# Fitting a minibinder to a HotDog ACOT-type domain

A glutamate, a negative charge among arginines, marks the strands of this site on a HotDog ACOT-type domain-containing protein from Actinomycetes. Facing it is a helical minibinder of 64 residues. All structures and binding changes here are computed predictions, unconfirmed by measurement.

Target: MSAPEIGMEVRHSRYVPYSHAHYAGNLVDGAYSLAAFGDVATEMCIRTDGDEGLFASYSDVQFKAPVRAGDCIEIIARLVRAGTRSREMEFEVRVIARGNPERSESAADLLDPPIVATTARGVVVVP

Starting binder: QEEYEKEQWRKMVRDMIANFKRVGRTDLADLLEGHLYDFNKGVSLEEFKQKIKEFHEKVFDENN

Predicted complex (target, then binder):
């Protein structure tokens, strides 16, 4: 297992299934993004500590833009502080592609630049 | 818009509370319960966010 190194990143990519649409405009609950942050944080702690960790807190959560069903998203964690038993990370969800039903039922567009949707900071506690 | 953000923050804090209860840190869960209660009684979203940020730093510091 590796020691924690400030600046380490973990990235996941996902397609957001339509089963997660909860609101008008196929909006997805903010909890979807927070769960995704938990997943990248878990992988980070496995890499740094050989332990999944206990995700203890969020701060500085910003819902900057919606995530929608049909989006392709990138979820990024970056290690920004490490204590003896604590790992603090910055998180970001970016929308990199989006469904375009106006063009056709299954159409989608790549987004360049990506849309930054949600950012957060979190602390995971490890043994 | 603002009500959506408030509800997302309530959900997030409820999840944090549940996690601390699950691992037996009822002291930390109780602190968060207090902040959530104050928020539900009319404390501003900005004050609530500040309290959660202070909690975040407390958790980091006690495990430093």
């Amino acid at each position: 297992m590796s020691a924690p190194e400030i600046g380490m990143e973990v990235r996941h990519s996902r397609y957001v299934p339509y089963s997660h649409a909860h609101y008008a405009g196929n909006l997805v609950d903010g909890a979807y993004s927070l769960a995704a942050f938990g997943d990248v944080a878990t992988e980070m702690c496995i890499r740094t500590d050989g332990d999944e960790g206990l995700f203890a807190s969020y701060s500085d959560v910003q819902f900057k833009a919606p995530v929608r069903a049909g989006d392709c998203i990138e979820i990024i964690a970056r290690l920004v502080r490490a204590g003896t038993r604590s790992r603090e990370m910055e998180f970001e969800v970016r929308v990199i592609a989006r469904g375009n039903p106006e063009r056709s039922e299954s159409a989608a567009d790549l987004l360049d630049p990506p849309i930054v949707a949600t950012t957060a900071r979190g602390v995971v506690v490890v043994p | 818009q603002e009500e959506y953000e408030k509800e997302q923050w309530r959900k997030m804090v409820r999840d944090m509370i549940a996690n601390f209860k699950r691992v037996g840190r009822t002291d930390l869960a109780d602190l968060l319960e207090g902040h959530l209660y104050d928020f539900n009684k009319g404390v501003s979203l900005e004050e609530f966010k500040q309290k959660i940020k202070e909690f975040h730093e407390k958790v980091f510091d006690e495990n430093n």

Each variant edits the parent sequence, the best binder so far. Edits carry forward only where stated.

## Variant 1

Problem: With Trp9 to Tyr and His56 to Asn, should we expect binding to be kept, gained or lost?

Solution: Likely kept. Tyr9 still rests against target Val61 and adds a hydrogen bond to its backbone. Asn56 trades histidine's bond to target Glu88 for one to Ser59, so gains and losses may cancel.

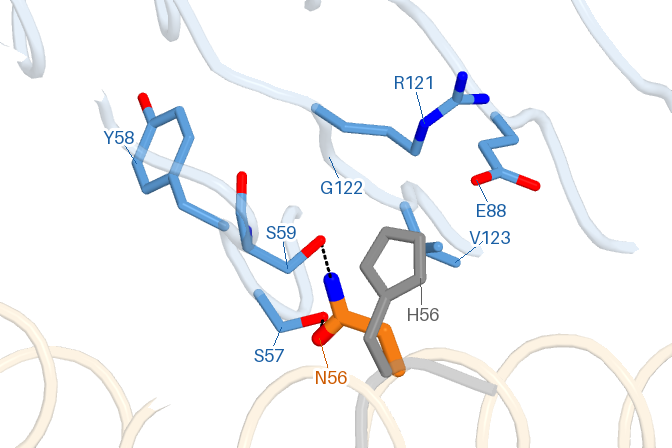
His56 to Asn, old side chain gray and new orange, with target residues including Ser57, Ser59 and Glu88 in blue. These views use one predicted model apiece and draw its polar contacts as dashes; the text follows the consensus of the predictions, so the two can differ.

## Variant 2

Problem: Phe60 to Asp with Asn63 to Leu improves predicted binding. Agree or disagree?

Solution: Disagree; it is predicted to bind worse. No reliable complex emerges. Aspartate probably suits the spot beside target Glu88 poorly, and leucine's side chain cannot replace asparagine's hydrogen bond to target Arg85.

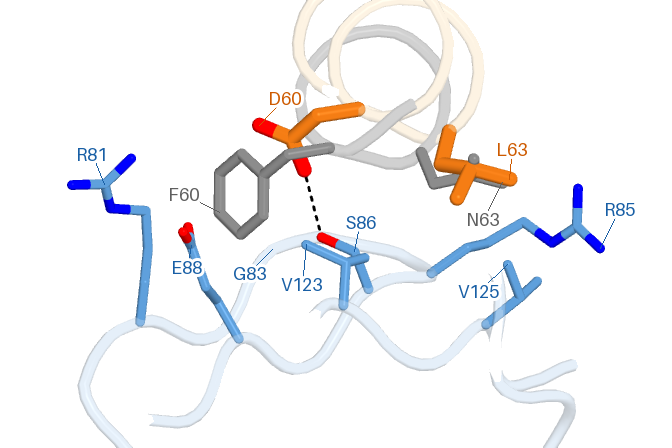
Phe60 to Asp and Asn63 to Leu, with target Arg81, Arg85 and Glu88.

## Variant 3

Problem: Is it correct that Gln8 to His with Asn64 to Ser outperforms the parent sequence?

Solution: Incorrect; predicted binding is on par. His8 preserves glutamine's hydrogen bonds to target Asp29 and the Gly30 backbone. Ser64 loses a bond to target Thr84, apparently at little cost.

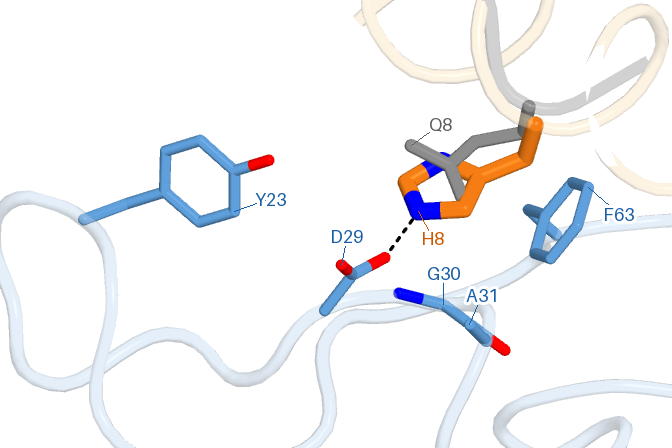
Gln8 to His, with target Asp29, Gly30 and Phe63.

## Variant 4

Problem: Is Gln8 to Asn with Lys53 to Arg neutral for binding?

Solution: Yes, it is predicted to be neutral. The shorter Asn8 loses its bond to target Asp29 but still reaches Gly30 and Phe63. Arg53 conserves the positive charge and the salt bridge to target Asp60.

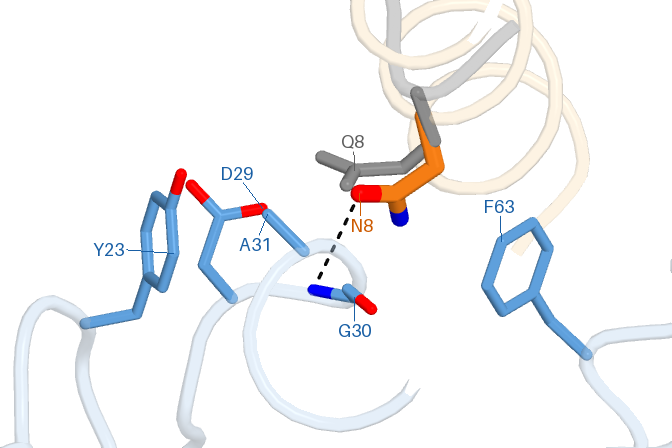
Gln8 to Asn, with target Asp29, Gly30 and Phe63.

## Variant 5

Problem: Would Tyr4 to Phe with Phe60 to Tyr make a stronger or weaker binder?

Solution: Neither; predicted binding is comparable. Phe4 stays against target Tyr23 but loses the bond to Gly30, while Tyr60 gains one to the target's Gly83 backbone. The rings seem to matter more than the hydroxyls.

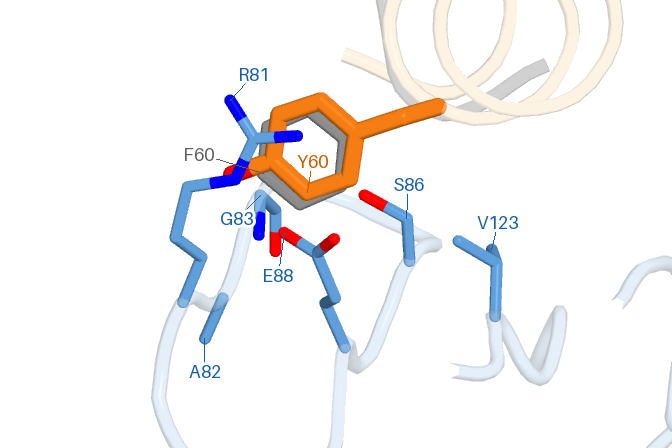
Phe60 to Tyr, with target Arg81, Gly83 and Val123.

## Variant 6

Problem: Should Glu5 to Arg with Met12 to Phe keep, gain or lose binding?

Solution: A loss is predicted. Glu5 only grazes target Phe63, whereas Met12 nestles among target Leu34, Tyr58 and Val61. A rigid ring may not fit there, though no dependable structure shows which edit hurts.

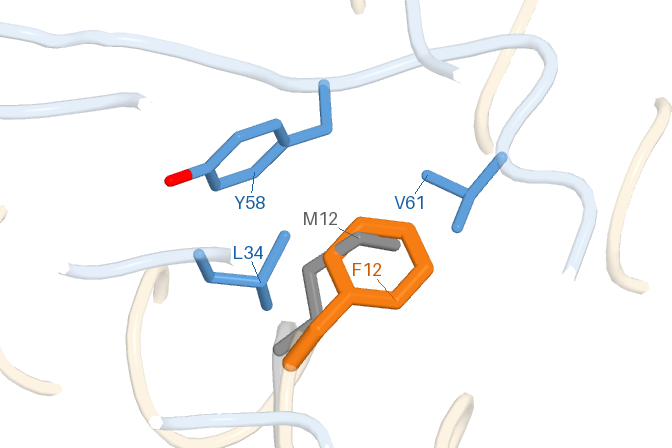
Met12 to Phe, with target Leu34, Tyr58 and Val61.

## Variant 7

Problem: Tyr4 to His with Val59 to Tyr improves predicted binding. Agree or disagree?

Solution: Disagree; the prediction is about equal. His4 lets go of target Tyr23 and Gly30. Tyr59 covers target Ala56, Ser57, Val123 and Val125, a surface valine scarcely reaches, perhaps compensating.

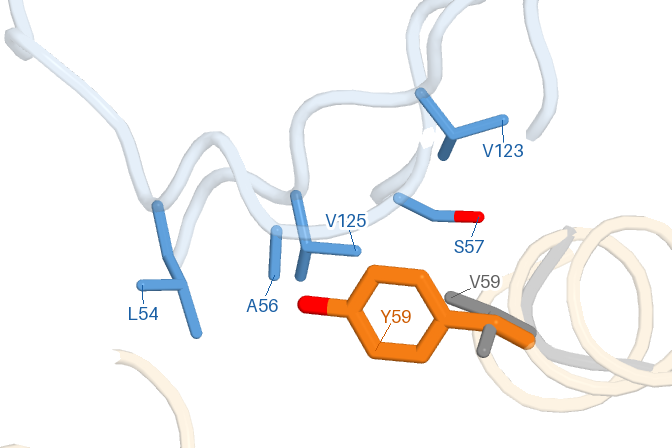
Val59 to Tyr, with target Ala56, Val123 and Val125.

## Variant 8

Problem: Is it correct that Lys53 to Phe with Phe60 to Val outperforms the parent sequence?

Solution: Incorrect; it is predicted to underperform. Its placement is uncertain, but Phe53 cannot form lysine's salt bridge with target Asp60, and valine is probably too small to span target Arg81 and Val123 as the ring does.

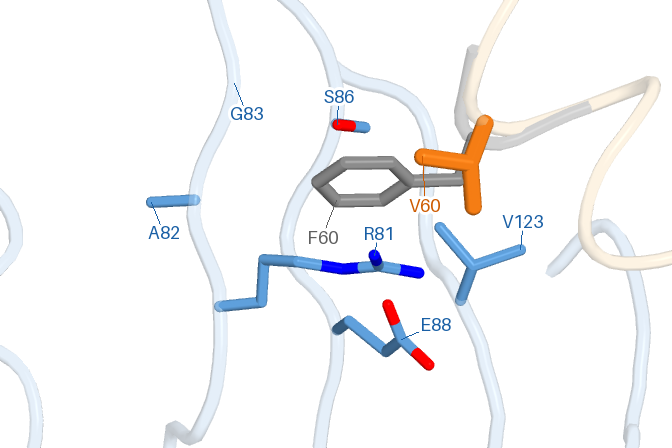
Phe60 to Val, with target Arg81, Glu88 and Val123.

## Variant 9

Problem: Is His56 to Ser with Phe60 to Glu a neutral change?

Solution: No, it is predicted to be highly detrimental. Both original rings lie against target Glu88 and Val123. Removing them while bringing a negative charge toward Glu88 may explain why no convincing complex appears.

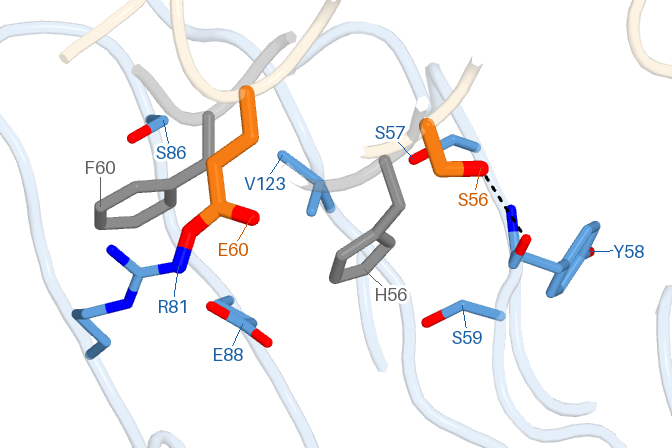
His56 to Ser and Phe60 to Glu, with target Ser57, Glu88 and Val123.

## Variant 10

Problem: Would Met12 to Ile with Met16 to Arg strengthen or weaken binding?

Solution: Neither, by prediction. Ile12 keeps target Leu34 and Tyr58 but loses Val61. Arg16 exchanges contact with target Ser57 for a hydrogen bond to the Phe55 backbone. Neither methionine appears indispensable.

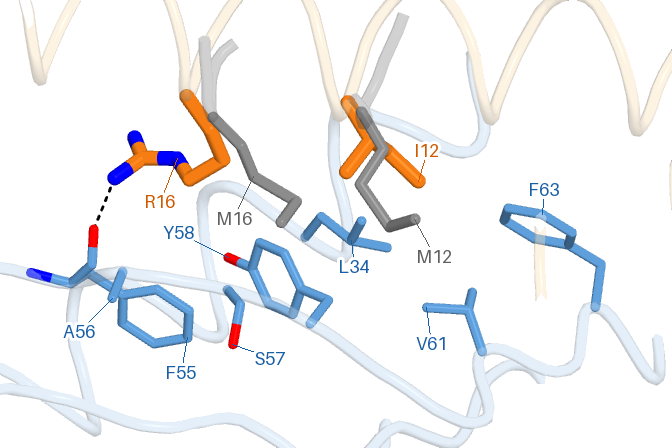
Met12 to Ile and Met16 to Arg, with target Leu34, Phe55 and Tyr58.

## Variant 11

Problem: With His56 to Asn and Asn63 to Tyr, is binding expected to hold, rise or fall?

Solution: It is expected to rise, and both edits enter the parent sequence. Asn56 leaves target Glu88 and hydrogen-bonds along Ser57, Tyr58 and Ser59; an amide, both donor and acceptor, plausibly suits this strand. Tyr63 sacrifices several hydrogen bonds but meets target Phe55, as binder Phe20 and Val23 now do. Neither edit can take sole credit.

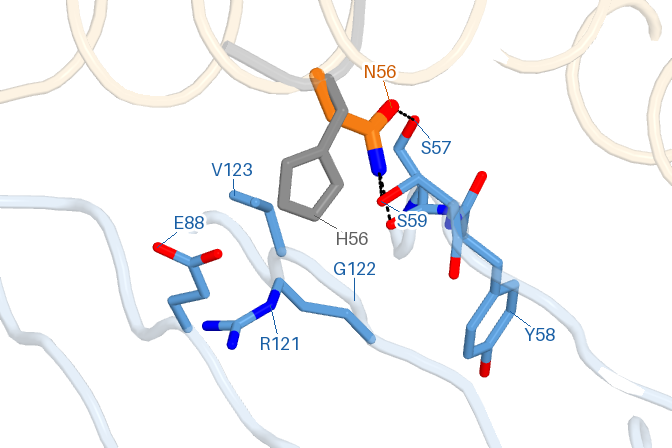
His56 to Asn, with target Ser57, Tyr58 and Ser59.

## Variant 12

Problem: Asn19 to Thr with Tyr63 to Asn improves predicted binding. Agree or disagree?

Solution: Agree; it is predicted to bind far better, and both edits carry forward. Asn63 gives up target Phe55 but recovers hydrogen bonds to Arg85 and Ser86, while binder Lys53 pairs with target Asp60. Position 19 hardly meets the target either way, so the restored bonds are the likelier explanation, though untested alone.

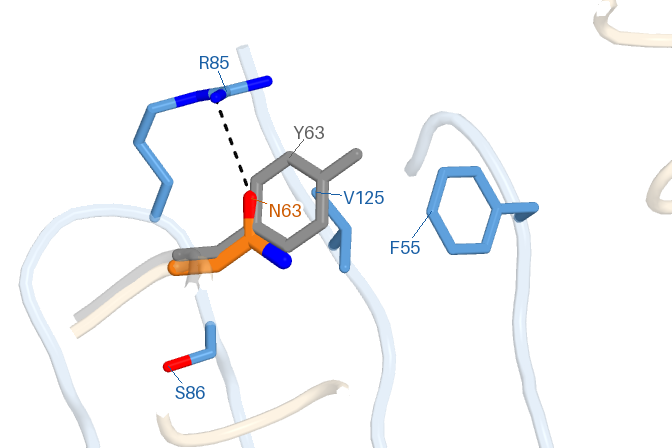
Tyr63 to Asn, with target Phe55, Arg85 and Ser86.

## Variant 13

Problem: Is it correct that Gln8 to Glu with Asn56 to His outperforms the parent sequence?

Solution: Incorrect; predicted binding is far worse. Glu8 sets a negative charge beside target Asp29, glutamine's hydrogen-bond partner. His56 returns to target Glu88, and binder Phe20 and Val23 slip off target Phe55. Both repulsion and this shift could contribute.

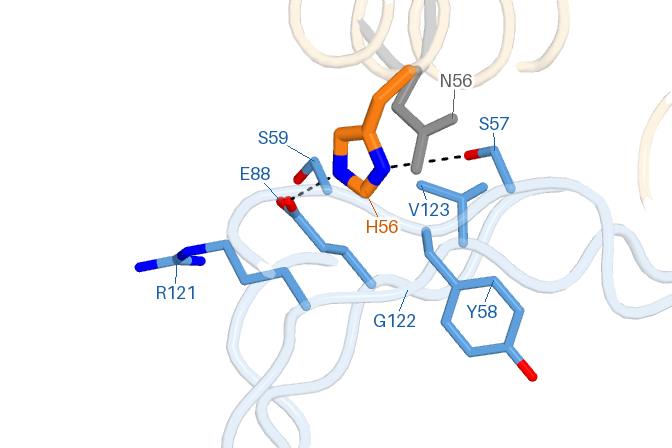
Asn56 to His, with target Ser57, Ser59 and Glu88.

## Variant 14

Problem: Is Phe20 to Leu with Lys49 to Phe neutral for binding?

Solution: No, a large loss is predicted. Leu20 still touches target Phe55, but binder Val23 no longer does. Phe49 finds no stable partner where lysine brushes target Val61. Lost aromatic packing may matter, but the contacts do not explain so large a drop.

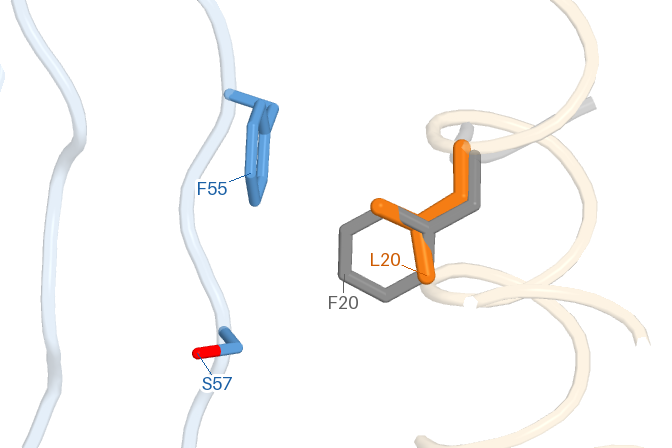
Phe20 to Leu, with target Phe55 and Ser57.

## Variant 15

Problem: Would Trp9 to Tyr with Asn56 to His make a stronger or weaker binder?

Solution: Far weaker, by prediction. Tyr9 trades contact with target Ser59 for a bond to the Val61 backbone. His56 bonds to target Ser57, Ser59 and Glu88, yet binder Phe20 and Val23 again leave target Phe55. The repetition suggests that the bulkier histidine shifts how the binder sits.

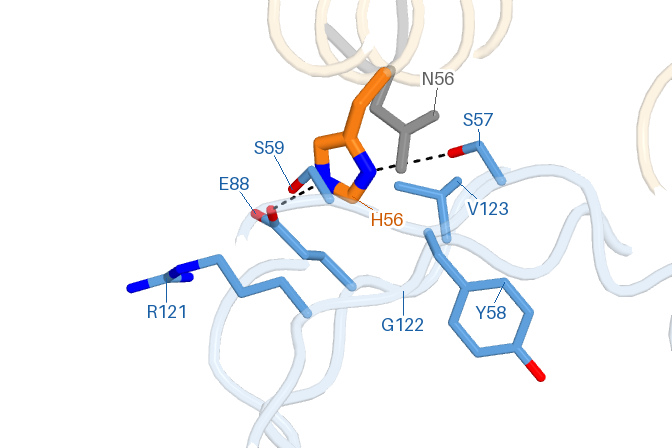
Asn56 to His, with target Ser57, Ser59 and Glu88.

## Variant 16

Problem: Should Met16 to Ala with Asn63 to Ser keep, gain or lose binding?

Solution: A large loss is expected. The binder cannot be placed reliably. Both side chains shrink, so Ala16 may fall short of target Ser57, and Ser63 may miss asparagine's contacts with target Arg85 and Val125.

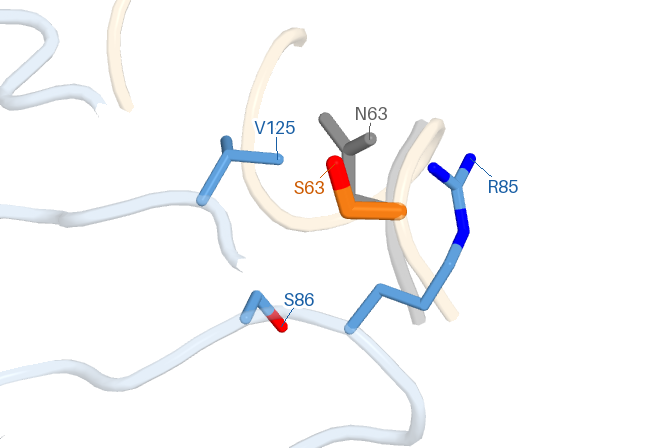
Asn63 to Ser, with target Arg85, Ser86 and Val125.

## Variant 17

Problem: Gln8 to Ser with Asn56 to Ala improves predicted binding. Agree or disagree?

Solution: Disagree; the prediction is far worse. Ser8 loses the hydrogen bonds to target Asp29 and Gly30, and Ala56 those to target Ser57 and Ser59. This probably loosens two helices at once.

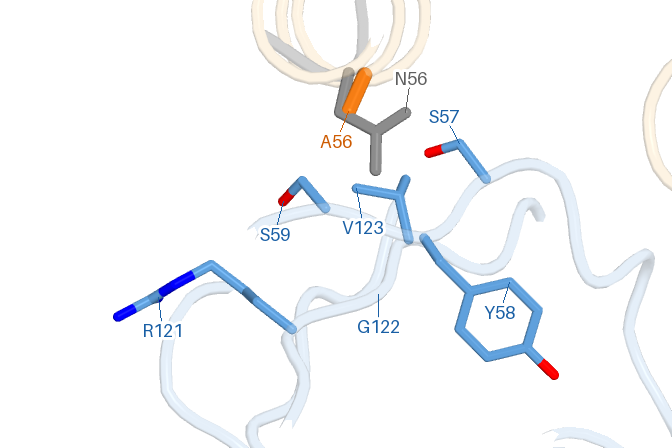
Asn56 to Ala, with target Ser57, Tyr58 and Ser59.

## Variant 18

Problem: Is it correct that Glu57 to Phe with Phe60 to Asn outperforms the parent sequence?

Solution: Incorrect; it is predicted to fall far behind. Phe57 forfeits the salt bridge to target Arg81. Asn60 hydrogen-bonds to target Ser86 and Glu88, but of the ring's packing partners keeps only Val123. The new bonds apparently cannot repay those losses.

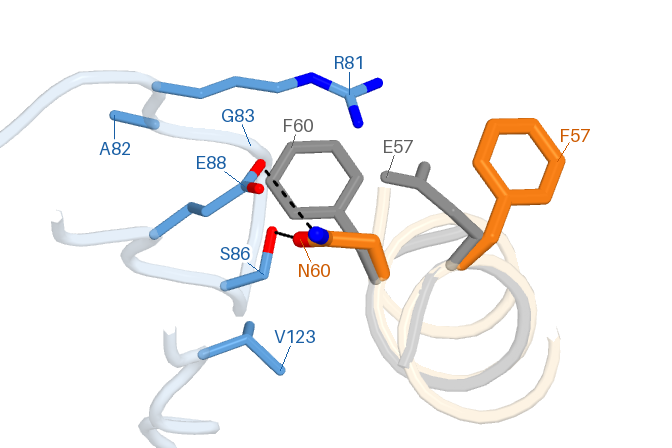
Glu57 to Phe and Phe60 to Asn, with target Arg81, Ser86 and Glu88.

## Variant 19

Problem: Is Trp9 to Tyr with Val59 to Ile a neutral change?

Solution: No, it is predicted to be beneficial, and both edits are kept. Tyr9 leaves target Ser59 and bonds to the Val61 backbone, while Ile59 presses against target Phe55, which valine only skims. Tyr9 also appears in neutral and poorer variants, hinting that the extra hydrophobic reach helps, though neither edit is isolated.

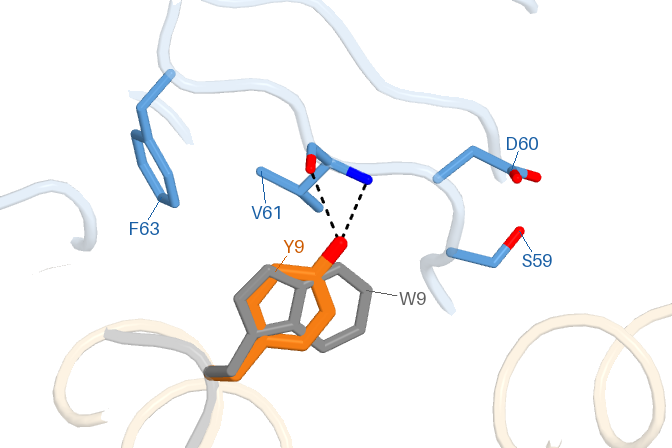
Trp9 to Tyr, with target Ser59 and Val61.

## What this target wants

The best design is variant 19, predicted to bind far better than the start. It carries Trp9 to Tyr, Asn19 to Thr, His56 to Asn and Val59 to Ile.

Final binder: QEEYEKEQYRKMVRDMIATFKRVGRTDLADLLEGHLYDFNKGVSLEEFKQKIKEFNEKIFDENN

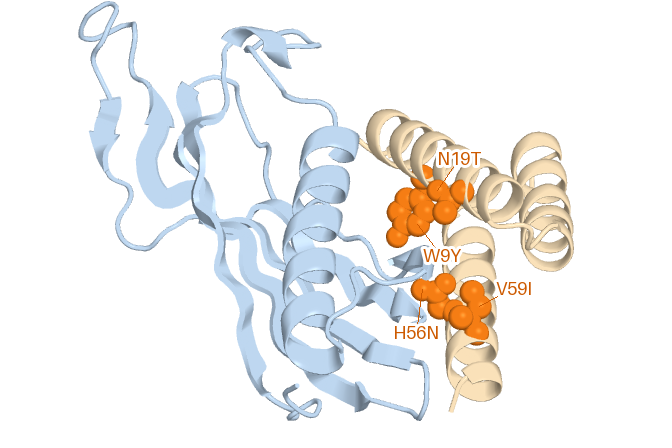
The final complex, target pale blue and binder pale orange, with side chains that differ from the start as orange spheres.

On the binder's first helix, the predictions favor an uncharged hydrogen-bonding residue at 8 that reaches target Gly30, an aromatic at 9 against target Val61, and a nonaromatic hydrophobic residue at 12 beside target Leu34 and Tyr58. They also favor gathering binder Phe20, Val23 and Ile59 around target Phe55.

On the third helix, they favor a positive charge at 53 facing target Asp60, asparagine at 56 for target Ser57 and Ser59, an aromatic ring at 60 against target Arg81 and Val123, and asparagine at 63 for target Arg85 and Ser86.

Because the edits come in pairs, the warnings are inferences: the predictions disfavor acids near target Asp29 or Glu88, a ring at binder position 12, small replacements at 56, 60 or 63, and a return to histidine at 56.